# Side-chain changes in a minibinder against an XRE-family regulator

The target was a DNA-binding transcriptional regulator with an XRE-family helix-turn-helix domain, from Pseudomonadota.

Target sequence: MKPRTLTADERETALMALLRQLIQGNLTEGQLLRTLRREVLSLSQGDYADLVGISRRTLSDIERDTGNASLATMNRVFRPLGLRVGVLPRQPALLGRLLAEDGKQIEPTKKGN

Starting binder sequence: MEEKKKKLLEEFKKALKEYKEAVKKGDKKKAKKVLLKLMKIMLKLSEINPDAYDFKLTAIMTTFLEDPKYAPEAEKYLKEYYKKIESQ

Backbone model:
């Protein structure tokens, strides 16, 4: 039961927190989608399925991590969330290095020194 | 791509008029359905112009979906969105 409407900033913060859980392996793509749809966006399966152009049954299967959705279908259902499906390192140490190096690569060339 | 953008913007403008009429009549169910229709048009626009859609837009539109008292803010936001995308 959610008596209060979340602000757009609160929804974005919740998205980031759930993405961190996904990246850490604590959440599946289906669980992420269902949680964002239900708890962050408050959209029914019917409305979300209509929004992204798939059947409600296909959406339900995706959220339960069942069925055989194509990569194209997975990218379609994540598009309203500003997300696409991709690959990540499985080893936590490698993932940590990747994320830290991306931050450094964004900063290291301030000017041509 | 320019003709697809113009067609989608025409659909957006028509849907915005439908939203305003539904709000004026107090038809909450129709107003919600038209906001979802506007979101679908925005998603199609993002296939042409990636800057036309991000998660923040979805989050803002969801706020408008949940509480009809935000209808004046929604109309202003949607008009500004239209002008921004039209000028790009």

All structures and binding effects described here were computed rather than measured.

## 1. Lys40Met + Thr62Ser

In the starting binder, Lys40 on helix 2 formed a salt bridge with target Asp50 and lay against Leu51, while Thr62 on helix 3 touched target Arg11 and Leu41. With both changes introduced, predicted binding stayed about the same.

Met40 kept the leucine contact without the salt bridge. Ser62 retained both neighbours and added a hydrogen bond to the backbone of target Leu41. Gains and losses may have cancelled, and the starting design remained the incumbent.

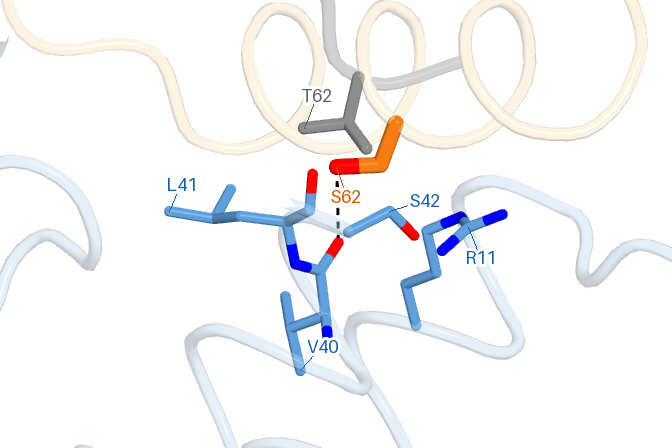
Thr62Ser beside target Arg11, Leu41 and Ser42, with the old side chain gray, the new one orange and target residues blue. Dashes in these pictures mark polar contacts in a single prediction; the text counts only contacts that most of the models share.

## 2. Tyr53His

Tyr53, in the binder loop before helix 3, rested on target Pro80. The modelled interaction benefited from Tyr53His, and this design became the incumbent.

His53 still touched the proline, and the backbone of binder Ala59 gained a hydrogen bond to target Arg11. The smaller ring possibly let the adjoining helix settle more favorably.

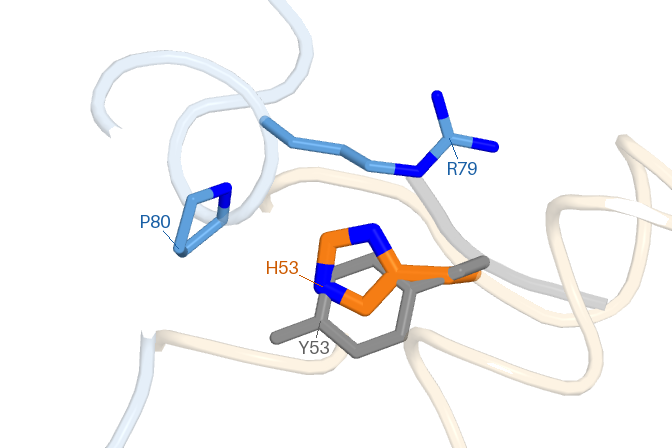
Tyr53His with target Arg79 and Pro80.

## 3. Ile60Ser + Leu78Ala

Ile60 on helix 3 only grazed target Ala8, and binder Leu78 on helix 4 had no persistent target contact. When both were replaced, predicted affinity rose, and the pair was carried forward.

Neither new residue added a contact, but binder Lys32, Leu36 and Met39 now met target Leu43, while binder Thr58 and Ala59 lost hydrogen bonds. This suggested an indirect adjustment of the helices, attributable to neither change alone.

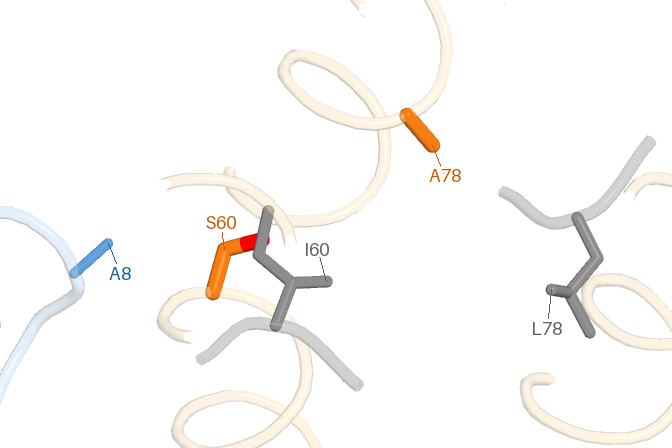
Ile60Ser + Leu78Ala with target Ala8.

## 4. Thr62Gly + Glu66Ala

Binder Thr62 lay against target Arg11 and Leu41. A helical turn away, binder Glu66 formed a salt bridge with that arginine and a hydrogen bond to target Ser42. For this pair of changes, computed binding got worse.

Gly62 made a backbone hydrogen bond to target Ser42, but Ala66 scarcely reached the target. Removing these partners of the arginine was a likely cost, and glycine may also have destabilized the helix.

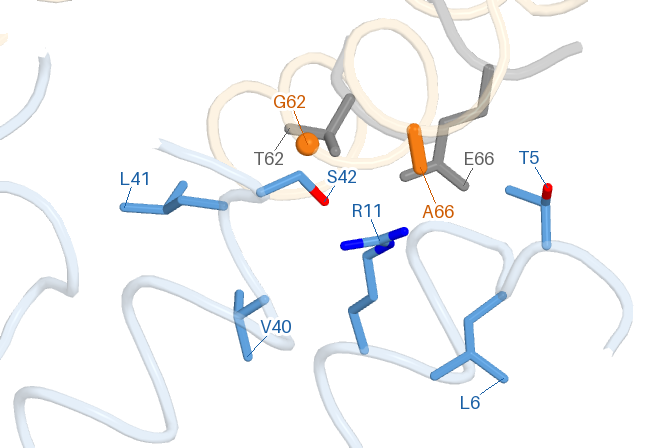
Thr62Gly + Glu66Ala near target Thr5, Arg11, Leu41 and Ser42.

## 5. Lys40Tyr + Asp51Tyr

Binder Lys40 paired with target Asp50 and touched Leu51, whereas the binder's loop residue Asp51 had no stable partner on the target. With tyrosine at both positions, binding was predicted to remain much the same, and the incumbent stood.

Tyr40 kept only the leucine contact, and Tyr51 stayed off the interface. As in design 1, the salt bridge appeared dispensable when a large side chain still covered target Leu51.

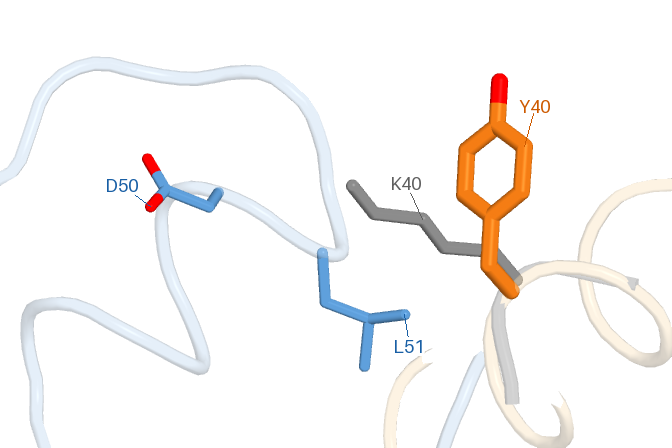
Lys40Tyr with target Asp50 and Leu51.

## 6. Phe55Asn + Tyr70Ile

Phe55 on helix 3 sat among target Arg11, Glu12, Leu15 and Val40, and the binder's loop residue Tyr70 touched target Thr7. The predicted interaction suffered severely in this variant.

Asn55 made only glancing contacts, and Ile70 had no lasting ones. A small polar amide was probably a poor cover for the hydrophobic surface around target Leu15, although losing the tyrosine may have contributed.

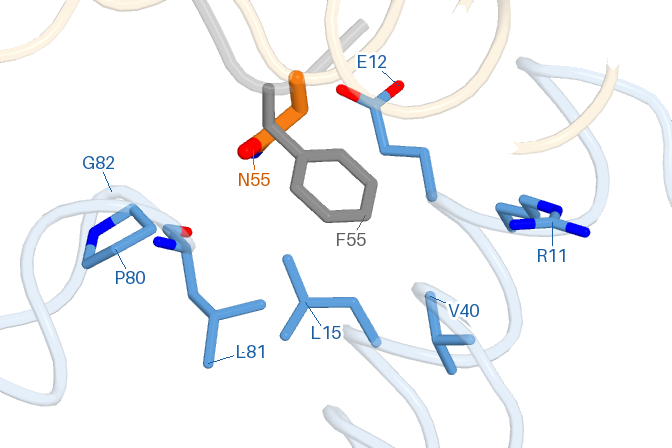
Phe55Asn among target Arg11, Glu12, Leu15, Val40 and Leu81.

## 7. Met39Arg + Lys56Gln

Met39 on helix 2 contacted target Leu43 and Leu51. Lys56 on helix 3 touched target Ala8 and formed salt bridges with Asp9 and Glu12. When these changes entered the binder, predicted affinity fell sharply.

The binder could not be placed reliably on the target, so the new contacts were unknown. Putting a charge against leucines and removing one beside carboxylates were both plausible causes.

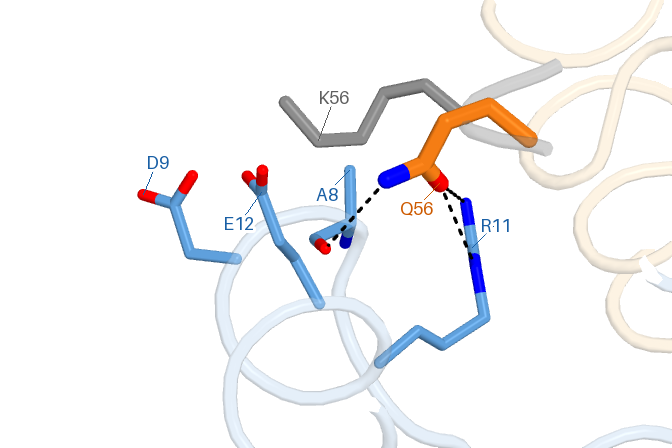
Lys56Gln with target Ala8, Asp9, Arg11 and Glu12.

## 8. Leu35Ile

Leu35, on binder helix 2, made no sustained contact with the target. In the case of Leu35Ile, modelled binding got much worse.

Ile35 also stayed off the interface, yet binder Lys32, Leu36 and Met39 all lost target Leu43. A new hydrogen bond from binder Thr62 to the backbone of target Leu41 did not compensate. Isoleucine branches closer to the backbone than leucine and may have disturbed the seating of helix 2.

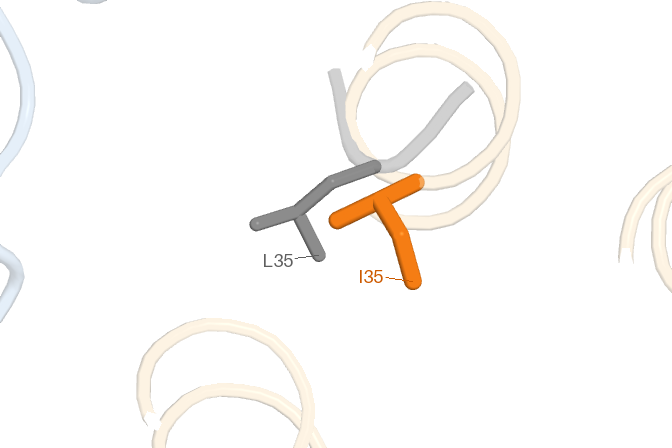
Leu35Ile, with no target residue near enough to be drawn.

## 9. Lys32Ile + Lys56Glu

Lys32 on helix 2 touched target Leu43 and hydrogen-bonded to the backbone of Ser42, while binder Lys56 bridged target Asp9 and Glu12. With both lysines replaced, binding was predicted to weaken greatly.

Ile32 merely brushed target Asp47. Glu56 still touched target Ala8 but now paired with Arg11. Reversing the charge beside two acidic residues probably cost more than the new salt bridge returned, though the changes were not separated.

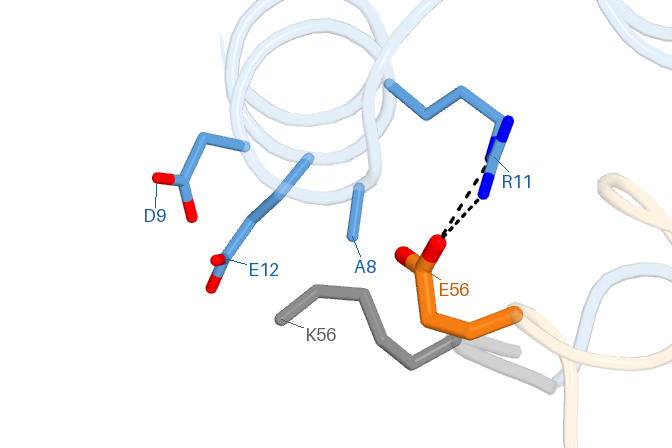
Lys56Glu with target Ala8, Asp9, Arg11 and Glu12.

## 10. Tyr19Phe + Phe55Ile

Tyr19 on binder helix 1 had no regular target contact, while Phe55 touched target Arg11, Glu12, Leu15 and Val40. The computed interaction benefited, and both changes passed into the incumbent.

Ile55 nestled against target Leu15 and Leu81, and binder Phe19 remained off the interface. An aliphatic side chain may have fitted those leucines better than the ring, but an effect of Phe19 on the binder's fold could not be excluded.

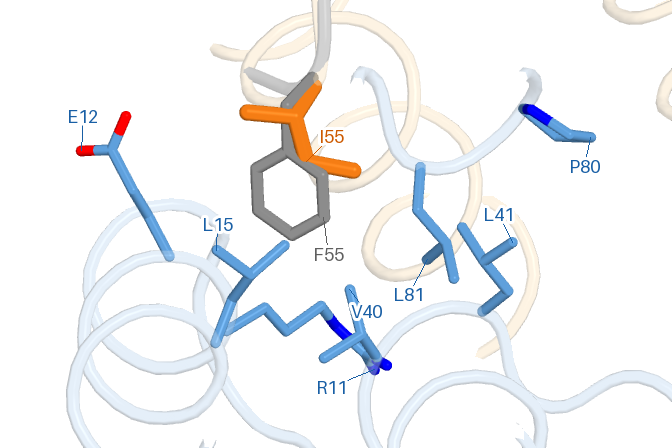
Phe55Ile among target Arg11, Glu12, Leu15, Val40 and Leu81.

## 11. Ser60Thr

Binder Ser60 lay just within reach of target Ala8. When threonine took its place, predicted affinity fell.

Thr60 was equally peripheral. Elsewhere, binder Ser46 and Glu73 lost hydrogen bonds involving backbone atoms, while Thr63 gained one. The local contacts did not explain the decline.

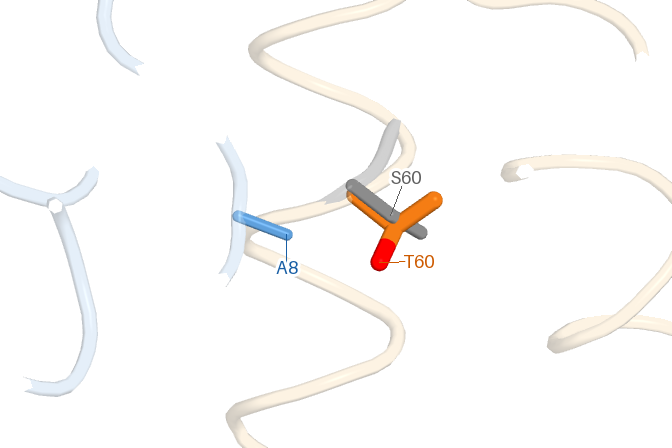
Ser60Thr beside target Ala8.

## 12. Leu43Arg

The binder's own Leu43, on helix 2, lay against target Leu51, Arg79 and Pro80. As for Leu43Arg, computed binding got worse.

Arg43 retained only target Arg79, which lost its hydrogen bond with the backbone of binder Ser46. The change apparently traded hydrophobic contact for an unfavorable meeting of positive charges.

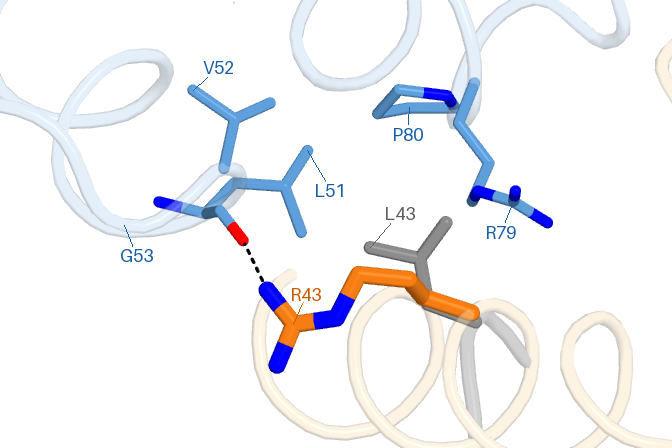
Leu43Arg with target Leu51, Arg79 and Pro80.

## 13. Asp51Phe + Ile55Val

Binder Asp51 lay outside the interface, and Ile55 touched target Leu15 and Leu81. With these changes introduced, predicted binding stayed roughly level, and the incumbent was retained.

Phe51 found no target partner, and the shorter Val55 reached only target Leu81. A smaller hydrophobic residue thus seemed tolerable at position 55, at least in this pairing.

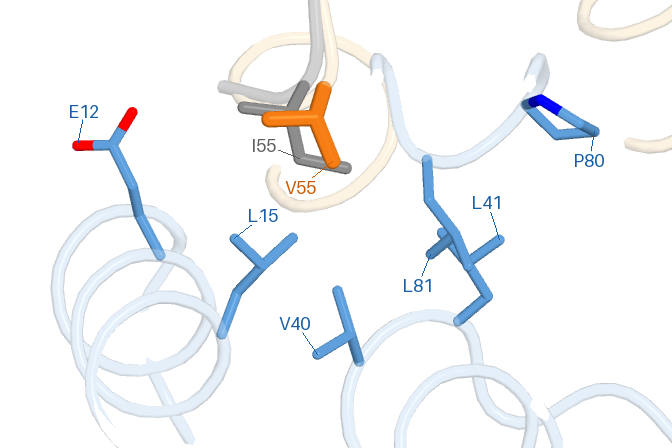
Ile55Val near target Leu15, Leu41 and Leu81.

## 14. Leu43Trp

In the incumbent, binder Leu43 spanned target Leu51, Arg79 and Pro80. The modelled interaction suffered with tryptophan there.

Trp43 kept target Arg79 and Pro80 and extended to Val52 and Arg76, but lost Leu51. Arginine had lost the same leucine, suggesting that this contact mattered more than a wider reach.

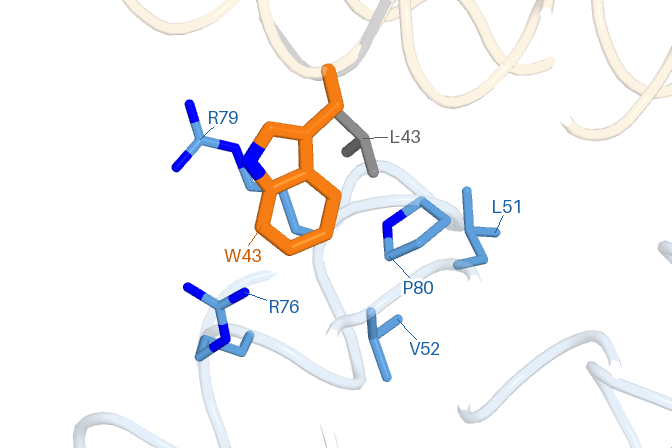
Leu43Trp among target Leu51, Val52, Arg76, Arg79 and Pro80.

## 15. Leu43Ile + Asp51Ser

This design altered binder Leu43, the neighbour of target Leu51, Arg79 and Pro80, together with the binder's noncontacting Asp51. When both changes were made, predicted affinity held, leaving the incumbent in place.

Ile43 gave up target Arg79 but preserved Leu51 and Pro80. That supported the inference that these nonpolar partners were the important ones.

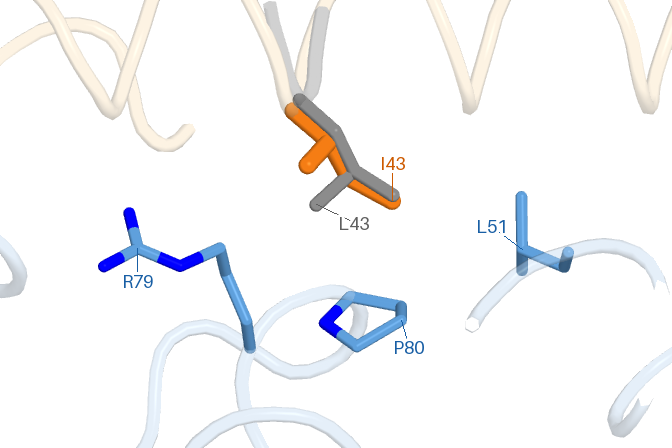
Leu43Ile with target Leu51, Arg79 and Pro80.

## 16. Lys56Asn

Binder Lys56 ran alongside target Ala8 and formed salt bridges with Asp9 and Glu12. For Lys56Asn alone, computed binding got far worse.

Asn56 hydrogen-bonded to target Arg11 and Glu12, but the binder shifted, and its Leu36 and Met39 left target Leu43. Neutral hydrogen bonds from a short side chain seemed unable to replace the lysine's charge and reach.

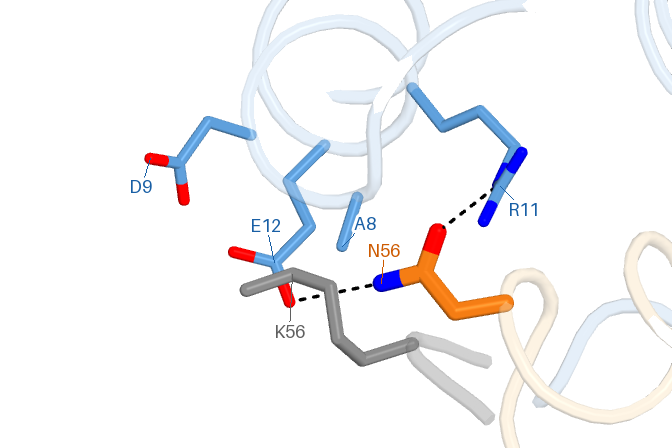
Lys56Asn with target Ala8, Asp9, Arg11 and Glu12.

## 17. His53Tyr + Glu66Val

Binder His53 by now touched target Arg79 and Gly82 and hydrogen-bonded to the Arg79 backbone. Binder Glu66 engaged target Arg11 and Ser42. With both replaced, binding was predicted to weaken markedly.

Tyr53 lay along target Pro80, Leu81 and Gly82, bonding to the proline's backbone, while Val66 lost the glutamate's salt bridge and hydrogen bond. Both changes probably contributed, since design 2 had favored histidine and design 4 had also declined without Glu66.

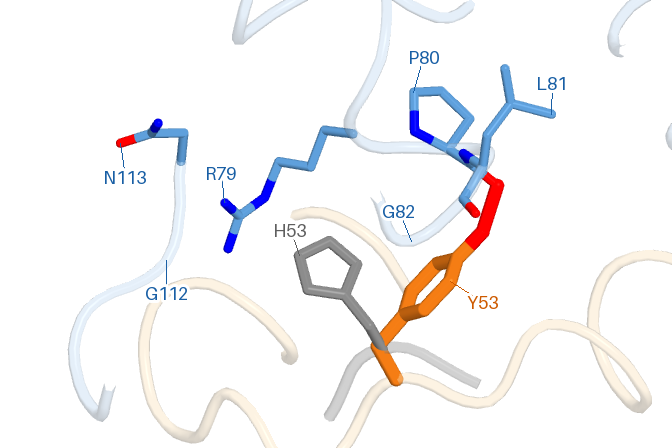
His53Tyr near target Arg79, Pro80, Leu81 and Gly82.

## 18. Lys40Asn + Thr62His

Binder Lys40 contacted target Asp50 and Leu51, and binder Thr62 met target Arg11 and Leu41. The predicted interaction suffered in this variant.

Asn40 lost the salt bridge and hardly reached target Leu51. His62 left the arginine, touching target Leu41 and Leu43 and bonding to the Leu41 backbone. Either the shortening at position 40 or the added bulk at 62 could have been responsible.

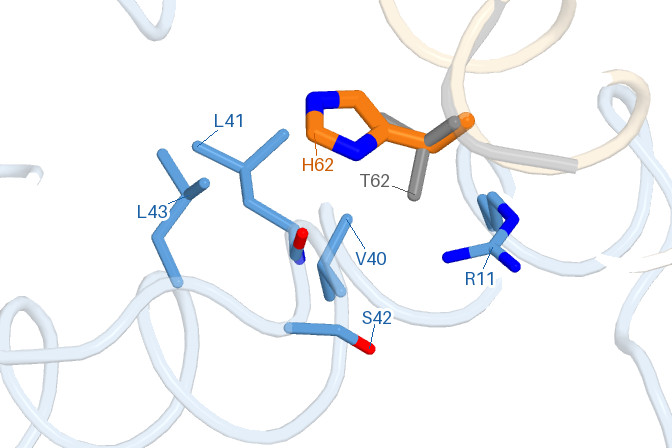
Thr62His with target Arg11, Leu41, Ser42 and Leu43.

## 19. Lys32Ser + Lys56Leu

In this incumbent, Lys32 only skimmed target Ser42 and Asp47, whereas binder Lys56 still bridged target Asp9 and Glu12. When serine and leucine were substituted, predicted affinity fell steeply.

Ser32 had no stable target contact. Leu56 rested on target Ala8 and Glu12 but could form no salt bridges, which pointed to the missing charge as the likelier cause.

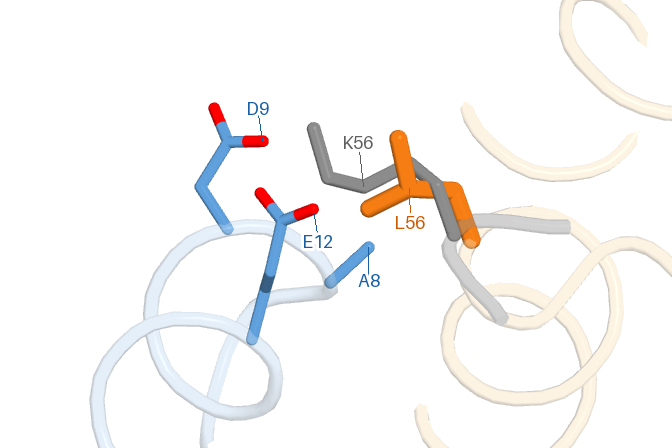
Lys56Leu with target Ala8, Asp9 and Glu12.

## The final design and the target's preferences

Design 10 was the best overall, carrying Tyr19Phe + Tyr53His + Phe55Ile + Ile60Ser + Leu78Ala. Its predicted binding was far better than that of the starting design, and its interface was modelled with confidence.

Final binder sequence: MEEKKKKLLEEFKKALKEFKEAVKKGDKKKAKKVLLKLMKIMLKLSEINPDAHDIKLTASMTTFLEDPKYAPEAEKYAKEYYKKIESQ

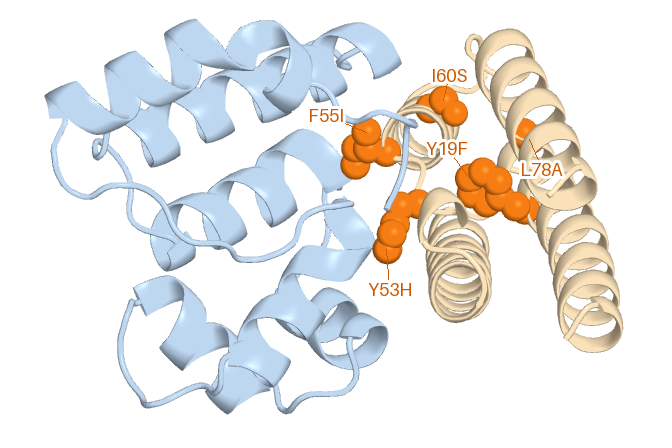
The final complex, with the target pale blue, the binder pale orange and side chains that differ from the start as orange spheres.

The predictions favored complementary charges along binder helix 3. The clearest preference was for Lys56 opposite target Asp9 and Glu12, as every design that replaced it fared far worse. Glu66 opposite target Arg11 and Ser42 also appeared valuable, although it was only changed alongside other residues.

They also favored moderately sized hydrophobic side chains against the target's leucines: isoleucine or valine at binder position 55, facing target Leu81, and leucine or isoleucine at 43, facing target Leu51 and Pro80. Binder Leu36 and Met39 covered target Leu43, while position 40 seemed to need reach toward target Leu51 more than charge. Histidine was preferred to tyrosine at binder position 53, serine to threonine at 60, and a small hydroxyl-bearing residue suited 62. Binder position 51 accepted varied replacements.

The predictions disfavored arginine or tryptophan at binder position 43 and, within paired changes, asparagine at 40 or 55, arginine at 39, and glycine or histidine at 62. They also favored keeping binder Leu35, where even a conservative change outside the interface sharply weakened modelled binding.